Substitutions in a minibinder against universal stress protein UspA

Target, UspA: MYKILVPVDGSEPASRAVQEAVSIASGKKDAEITLIYVSPSPVYFPFYSMVGPSLDADVKEIEEKEGNQMLDDIIEKASKNTKVTFRKKHLYGIAAQEICDYANDTKKDLIIMGNRGMGAFGQVILGSVSNKVLHLAQCPVMIVK

Starting minibinder: QEFVIYQISPNFYVVMYADDDEPFDPDDPFGDSSDSPEVFVNITENRSEDEAIDTAIDILREYLEAQ

Structure prediction before any mutation:
Amino acid sequence: MYKILVPVDGSEPASRAVQEAVSIASGKKDAEITLIYVSPSPVYFPFYSMVGPSLDADVKEIEEKEGNQMLDDIIEKASKNTKVTFRKKHLYGIAAQEICDYANDTKKDLIIMGNRGMGAFGQVILGSVSNKVLHLAQCPVMIVK
Amino acid sequence: QEFVIYQISPNFYVVMYADDDEPFDPDDPFGDSSDSPEVFVNITENRSEDEAIDTAIDILREYLEAQ
């Protein structure tokens, strides 16, 4: 089974990365696409944690629900015209590190990421997450423009 | 279709196909000088230099075939 990991954040570059992952996976006999979303680490508030532990749990539950809903929406849209197997993963942490650790731990064959730069107006060729993934990943990383 | 292979650092390569209209800039390998997708590979204990480059080329060929 060929395993592709696609980091997503709801942006258009991430959407293009999902499309290219579907195209590549569709050319294979047996492939799986995992969409991964990494929320920022919870803000470290030892003082707030003492004041409102149930509030902290509620916020985390909302973030997990919203992150998983975003992933479900992307999968629903991407799976309309394909039989490719999709999985989703929501994590918390430093995005590049969590993406690369997850790819290594689950033995992904390829990471596909979008390019953040979109032209002459303040173009960003690679986001800070993409750039760090390039340096940390043990599997190949494809940047889609 | 020809490929450009560039060594970013001792164990780190980028591979893309050649584009005469937007040639690769070795002084800015992360720049947006090419419309082609870029495949970055590391050399690891489980992947030699030749295997890394061949894998990147295979991925780019699959991308082109899917277009």
């Amino acid at each position: 089974m060929y395993k592709i990991l696609v980091p997503v954040d709801g942006s258009e570059p991430a959407s293009r990365a999902v499309q290219e992952a579907v195209s590549i996976a569709s050319g294979k006999k047996d492939a799986e696409i995992t969409l991964i979303y990494v929320s920022p680490s919870p803000v470290y508030f030892p003082f707030y944690s003492m004041v409102g532990p149930s509030l902290d749990a509620d916020v985390k539950e909302i973030e997990e629900k919203e992150g998983n809903q975003m992933l479900d929406d992307i999968i629903e849209k991407a799976s309309k015209n394909t039989k490719v197997t999709f999985r989703k993963k929501h994590l918390y942490g430093i995005a590049a590190q969590e993406i690369c650790d997850y790819a290594n731990d689950t033995k992904k064959d390829l990471i596909i990421m979008g390019n953040r730069g979109m032209g002459a107006f303040g173009q960003v060729i690679l986001g800070s997450v993409s750039n760090k993934v390039l340096h940390l990943a043990q599997c190949p990383v494809m940047i889609v423009k | 279709q020809e490929f450009v292979i560039y060594q970013i650092s001792p164990n780190f390569y980028v591979v893309m196909y050649a584009d005469d209209d937007e040639p690769f800039d070795p002084d800015d390998p992360f720049g947006d000088s090419s419309d082609s997708p870029e495949v970055f590979v590391n050399i690891t204990e489980n992947r030699s230099e030749d295997e890394a480059i061949d894998t990147a080329i295979d991925i780019l060929r699959e991308y082109l075939e899917a277009q």

All structures and binding effects described here were predicted by computation, and none was measured in a laboratory.

1. The first step applied p.Phe12His/p.Asp35His/p.Phe40Lys/p.Thr55Ile to the starting design, the initial template. Both phenylalanines had rested on target Leu134, and Phe40, in the binder's third strand, also on Ile143; Asp35 and Thr55 had only grazed the target. Predicted affinity fell steeply. No reliable complex emerged, plausibly because polar side chains suited this hydrophobic patch poorly.

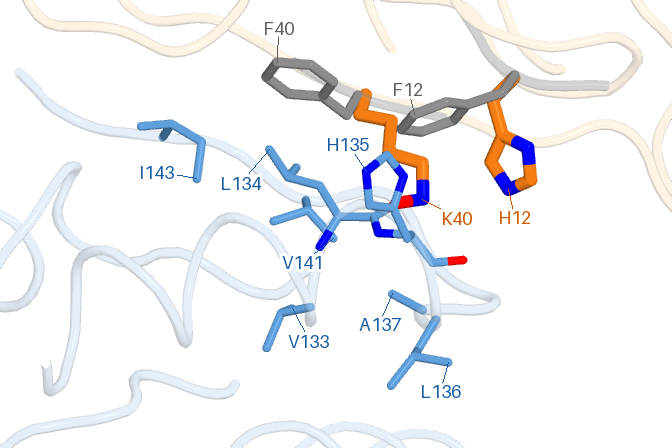
Binder p.Phe40Lys/p.Phe12His near target Leu134, His135 and Ile143, with old side chains gray, new ones orange and target residues blue. Only one of the repeated predictions is pictured each time, with dashes for its possible hydrogen bonds; the description keeps to bonds found in a majority of the models.

2. In p.Ser34Ala/p.Ser36Asp/p.Glu38Asn/p.Phe40Leu, two loop serines that brushed target Lys145 were replaced, along with Glu38, which formed a salt bridge to it, and Phe40. The predicted effect was strongly negative. The binding mode became uncertain; reduced packing by the third strand may have contributed.

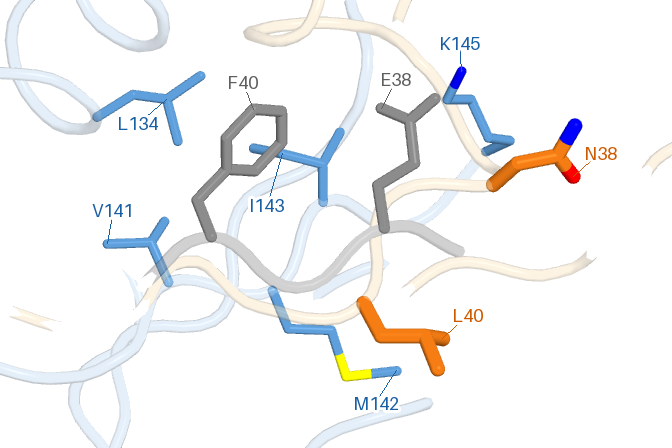
Binder p.Phe40Leu/p.Glu38Asn, overlaid on the template's pose, near target Leu134, Ile143 and Lys145.

3. The pair p.Asp32Trp/p.Val39Pro altered a loop aspartate paired with target Lys145 and a strand valine lying against target Met142. A large fall in predicted affinity followed. The model found no dependable pose. Proline lacks an amide hydrogen and may have distorted the strand, whose residues 38 and 40 had bonded to the target's backbone.

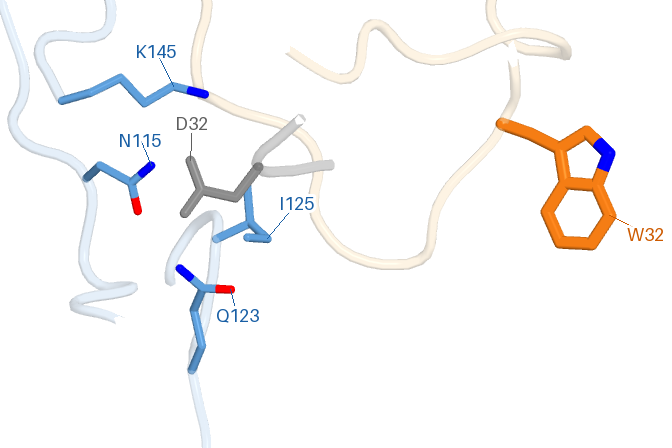
Binder p.Asp32Trp, overlaid on the template's pose, near target Gln123, Ile125 and Lys145.

4. Next came p.Phe40Tyr/p.Arg47His/p.Glu62Arg/p.Gln67His. Besides Phe40, it replaced Arg47, hydrogen-bonded to the backbone of target Gln138; helical Glu62, paired with target Lys28; and Gln67, bonded to target Glu20. Predicted affinity fell. Tyr40 and His67 preserved their predecessors' contacts, but His47 lost its hold and Arg62 placed a positive charge beside the lysine, both likely costs.

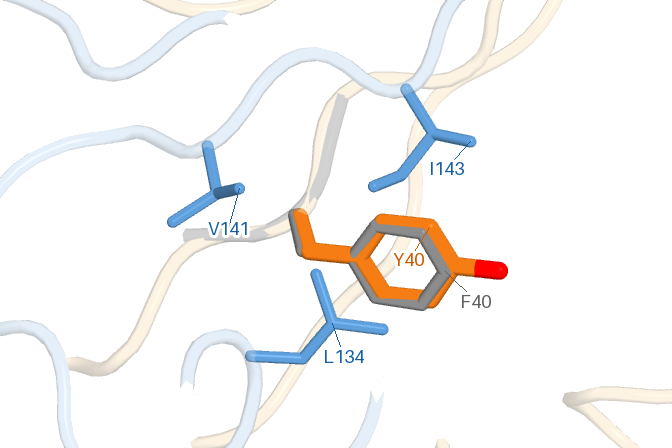
Binder p.Phe40Tyr near target Leu134, Val141 and Ile143.

5. With p.Gly31Met/p.Asp32Phe/p.Glu62Phe/p.Ala66His, larger residues replaced a glycine skimming target Lys145, the acidic partners of target Lys145 and Lys28, and an alanine against target Ser23. The predicted effect was negative. Met31 reached target Gln123, Phe62 lay on Ile24, Gly27 and Lys28, and His66 made a backbone hydrogen bond to Ser23. These gains apparently did not repay the loss of two salt bridges and Gln67's hydrogen bond.

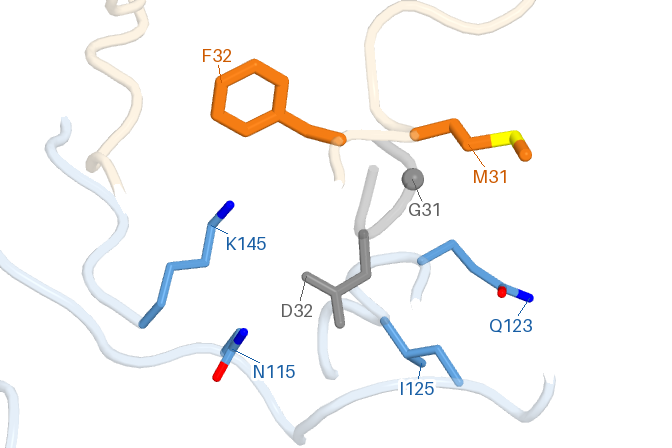
Binder p.Asp32Phe/p.Gly31Met near target Gln123, Ile125 and Lys145.

6. The step p.Gly31Asp/p.Glu38Gly changed two neighbors of target Lys145, one barely in contact and the other both packed against it and paired with its charge. Predicted affinity dropped sharply. Asp31 gained a backbone hydrogen bond to the lysine, while Gly38 kept only the backbone bond to target Ile143. Glycine probably left the strand more flexible and the lysine less covered.

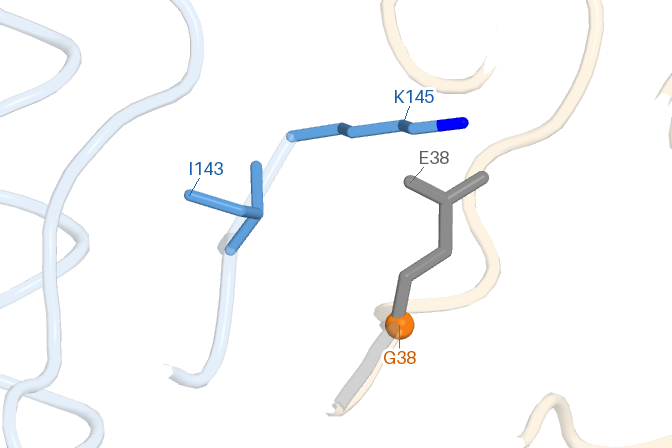
Binder p.Glu38Gly near target Ile143 and Lys145.

7. Adjacent strand residues, in contact with target Lys145 and Met142 respectively, were exchanged in p.Glu38Leu/p.Val39Ala. The predicted effect was severely negative. No trustworthy pose remained to inspect. Alanine offers less surface than valine and favors strands less, a possible cause, although the salt bridge had also been removed.

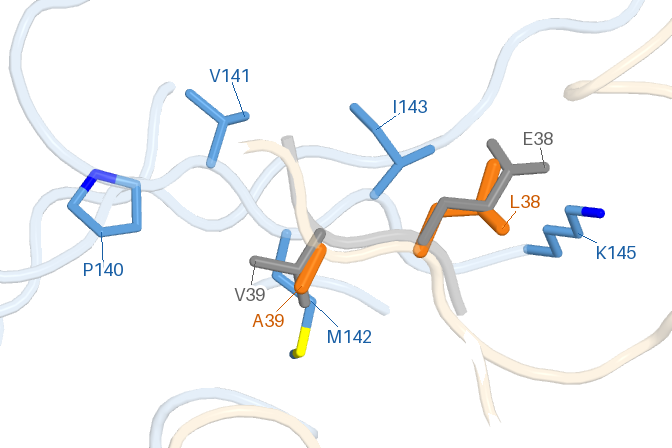
Binder p.Glu38Leu/p.Val39Ala near target Met142, Ile143 and Lys145.

8. The single substitution p.Tyr63Trp enlarged a helix residue that had leaned on target Glu20 and Met142. Predicted affinity rose, and the variant became the template. Trp63 retained Met142, reached target Ile24 and hydrogen-bonded to Glu20. The indole, a broad nonpolar ring bearing a hydrogen-bond donor, seemed to match this mixed surface.

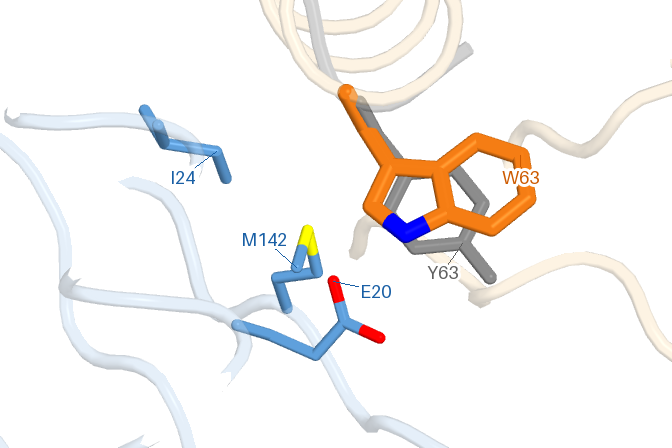
Binder p.Tyr63Trp near target Glu20, Ile24 and Met142.

9. At the binder's C terminus, p.Gln67Val replaced the glutamine that hydrogen-bonded to target Glu20. This lowered predicted affinity. Valine made no lasting contact, presumably because its short, nonpolar side chain offered the carboxylate no partner.

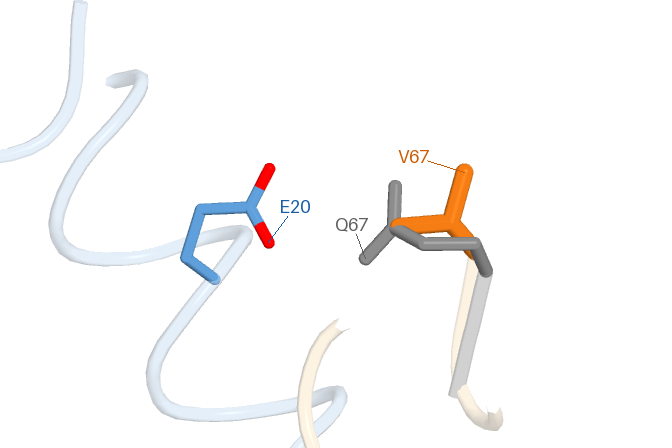
Binder p.Gln67Val near target Glu20.

10. The set p.Phe12Met/p.Glu62Asp/p.Ala66Met/p.Gln67Phe involved residues touching target Leu134, Lys28, Ser23 and Glu20, in that order. Its predicted effect was negative. Met12 and Asp62 maintained the earlier interactions and Met66 extended to target Ser26, but Phe67 scarcely met Glu20. The missing hydrogen bond was again a plausible cost.

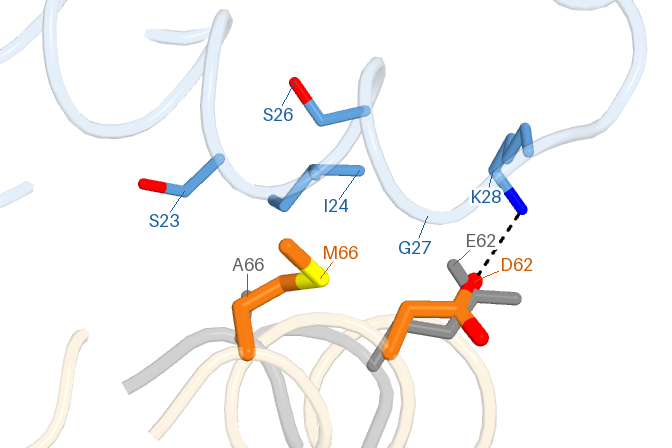
Binder p.Ala66Met/p.Glu62Asp near target Ser23, Ser26 and Lys28.

11. In p.Phe30Lys/p.Ala66Asn, polar residues replaced a loop phenylalanine on target Leu134 and the alanine on target Ser23. Predicted affinity declined. Asn66 still met the serine, whereas Lys30 held no stable contact, suggesting that the loop had lost a hydrophobic anchor.

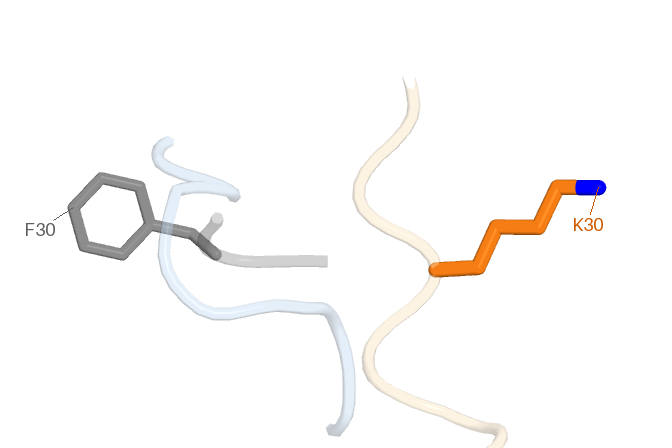
Binder p.Phe30Lys, with the old binder overlaid on the new pose and no target residue near enough to draw.

12. The step p.Phe30Tyr/p.Trp63Ile changed that same phenylalanine and the tryptophan spanning target Glu20, Ile24 and Met142. Predicted affinity fell a long way. Tyr30 contacted target Leu126, Leu134 and His135, hydrogen-bonding to the last. Ile63 kept all three neighbors, but binder residues 63 and 67 both lost their bonds to Glu20, and Ile59 left target Pro140. A loosened helix probably outweighed the loop's gains.

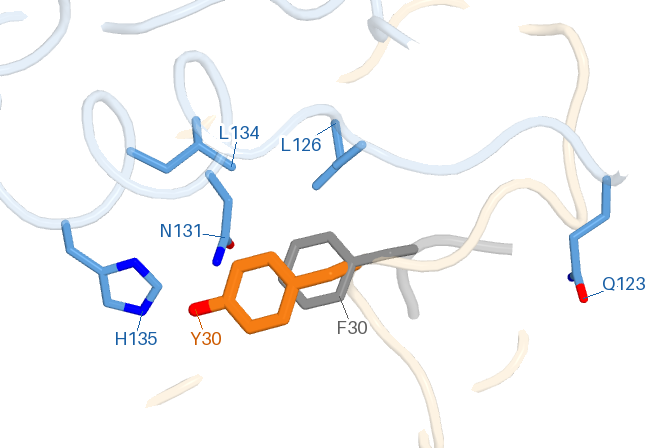
Binder p.Phe30Tyr near target Leu126, Leu134 and His135.

13. Asn42 and Arg47, hydrogen-bonded to the backbone of target Ala137 and Gln138, were replaced in p.Asn42His/p.Arg47Glu. The predicted effect was strongly negative. The complex could not be placed reliably. Glutamate cannot donate to a backbone carbonyl as arginine can, and histidine may have fitted the asparagine's site poorly.

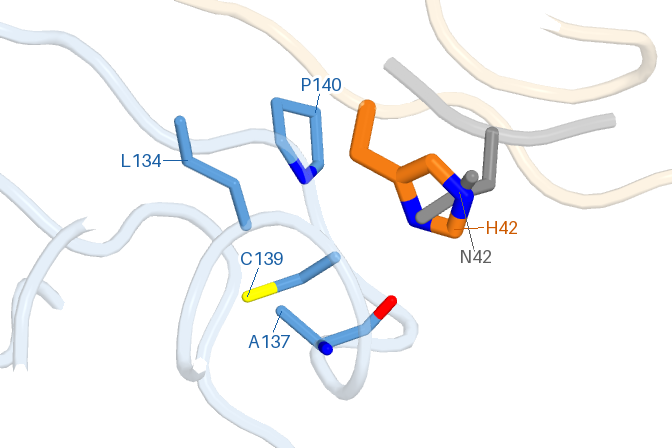
Binder p.Asn42His, overlaid on the template's pose, near target Leu134, Ala137 and Pro140.

14. The pair p.Ser34Asp/p.Glu62Gln added a charge at the fringe of target Lys145 and removed the one paired with target Lys28. A fall in predicted affinity resulted. Asp34 stayed peripheral, and Gln62 replaced the salt bridge with a hydrogen bond, probably a weaker link. Binder Gly31 and Val41 also lost contacts with target Lys145 and Pro140.

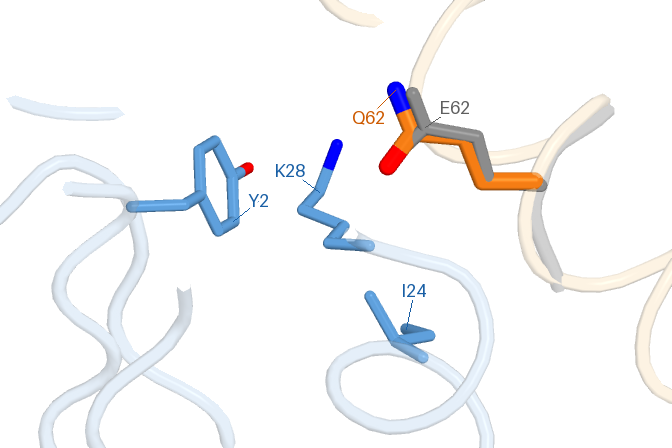
Binder p.Glu62Gln near target Tyr2, Ile24 and Lys28.

15. In p.Ser34Ala/p.Phe40His, that peripheral serine changed together with the ring covering target Leu134 and Ile143. Predicted affinity fell. His40 preserved the Leu134 contact and the backbone bond to target Val141 but no longer packed against Ile143. As Ala34 remained marginal, the smaller, more polar ring was the likelier cause.

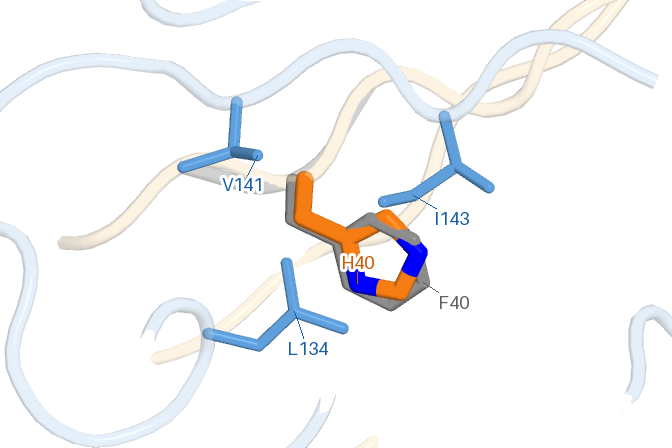
Binder p.Phe40His near target Leu134, Val141 and Ile143.

16. The glutamates paired with target Lys145 and Lys28 were replaced in p.Glu38Leu/p.Glu62Asp. The predicted effect was positive, making this the template. Leu38 retained the backbone bond to target Ile143 and lay against Lys145, probably along its aliphatic stem, while Asp62 kept its salt bridge. Trp63 added packing on target Glu20 as Gln67 lost its bond there. Neither substitution could be credited alone, but leucine's acceptance here cast suspicion on Ala39 in step 7.

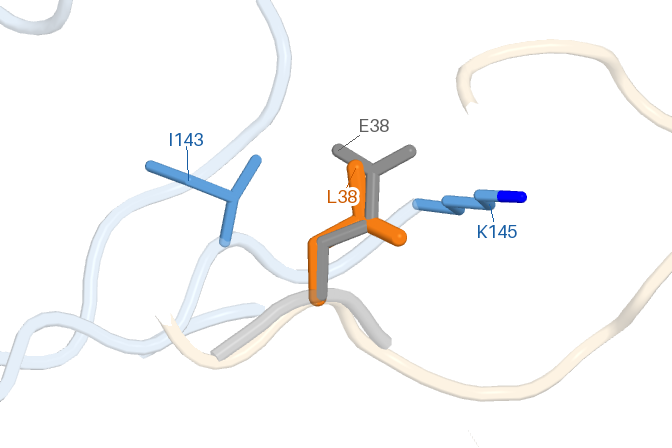
Binder p.Glu38Leu near target Ile143 and Lys145.

17. In p.Ser9Glu/p.Phe12Leu/p.Tyr17Pro/p.Asp32Gly, only Phe12, on target Leu134, had held a persistent contact in the template. Predicted affinity rose, and the variant was carried forward. Glu9, in the first strand, hydrogen-bonded to target His135, and Leu12 packed against the same ring. Gly32 grazed target Gly122, and Pro17 made no stable contact. Engaging His135 in two ways was a plausible, though unisolated, source of the gain.

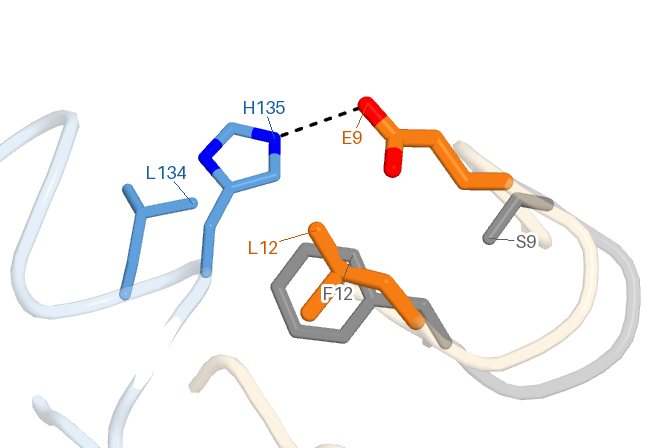
Binder p.Phe12Leu/p.Ser9Glu near target Leu134 and His135.

The best design combined the substitutions of steps 8, 16 and 17. Its interface was modelled with confidence, and its predicted affinity stood far above that of the start.

Final minibinder: QEFVIYQIEPNLYVVMPADDDEPFDPDDPFGGSSDSPLVFVNITENRSEDEAIDTAIDILRDWLEAQ

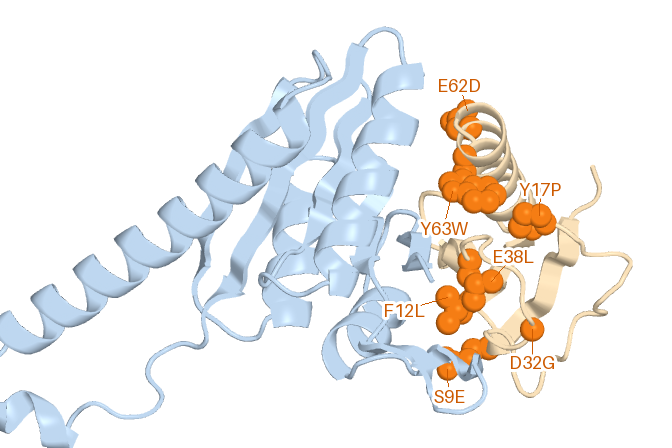
The whole final complex, with UspA pale blue, the binder pale orange and side chains differing from the start as orange spheres.

Overall, the predictions favored a binder strand paired with the backbone of target Val141 and Ile143, carrying leucine at 38 against Lys145, valines at 39 and 41 against Met142 and Pro140, and phenylalanine at 40 over Leu134 and Ile143. Beyond it, they favored keeping Asn42 and Arg47 as donors to the target's backbone around Ala137 and Gln138. In the helix, the preferred set was Ile59 on target Leu110 and Pro140, an acid at 62 for Lys28, tryptophan at 63 for Glu20, and alanine at 66 by Ser23. Binder Phe30, finally on target Val124 and Leu126, and the Glu9 and Leu12 pair at His135 completed the interface.

The predictions disfavored valine at 67 and, with the caution due to combined substitutions, glycine at 38, proline or alanine at 39, polar or smaller residues at 40, lysine at 30, loss of the acid at 62, and isoleucine at 63.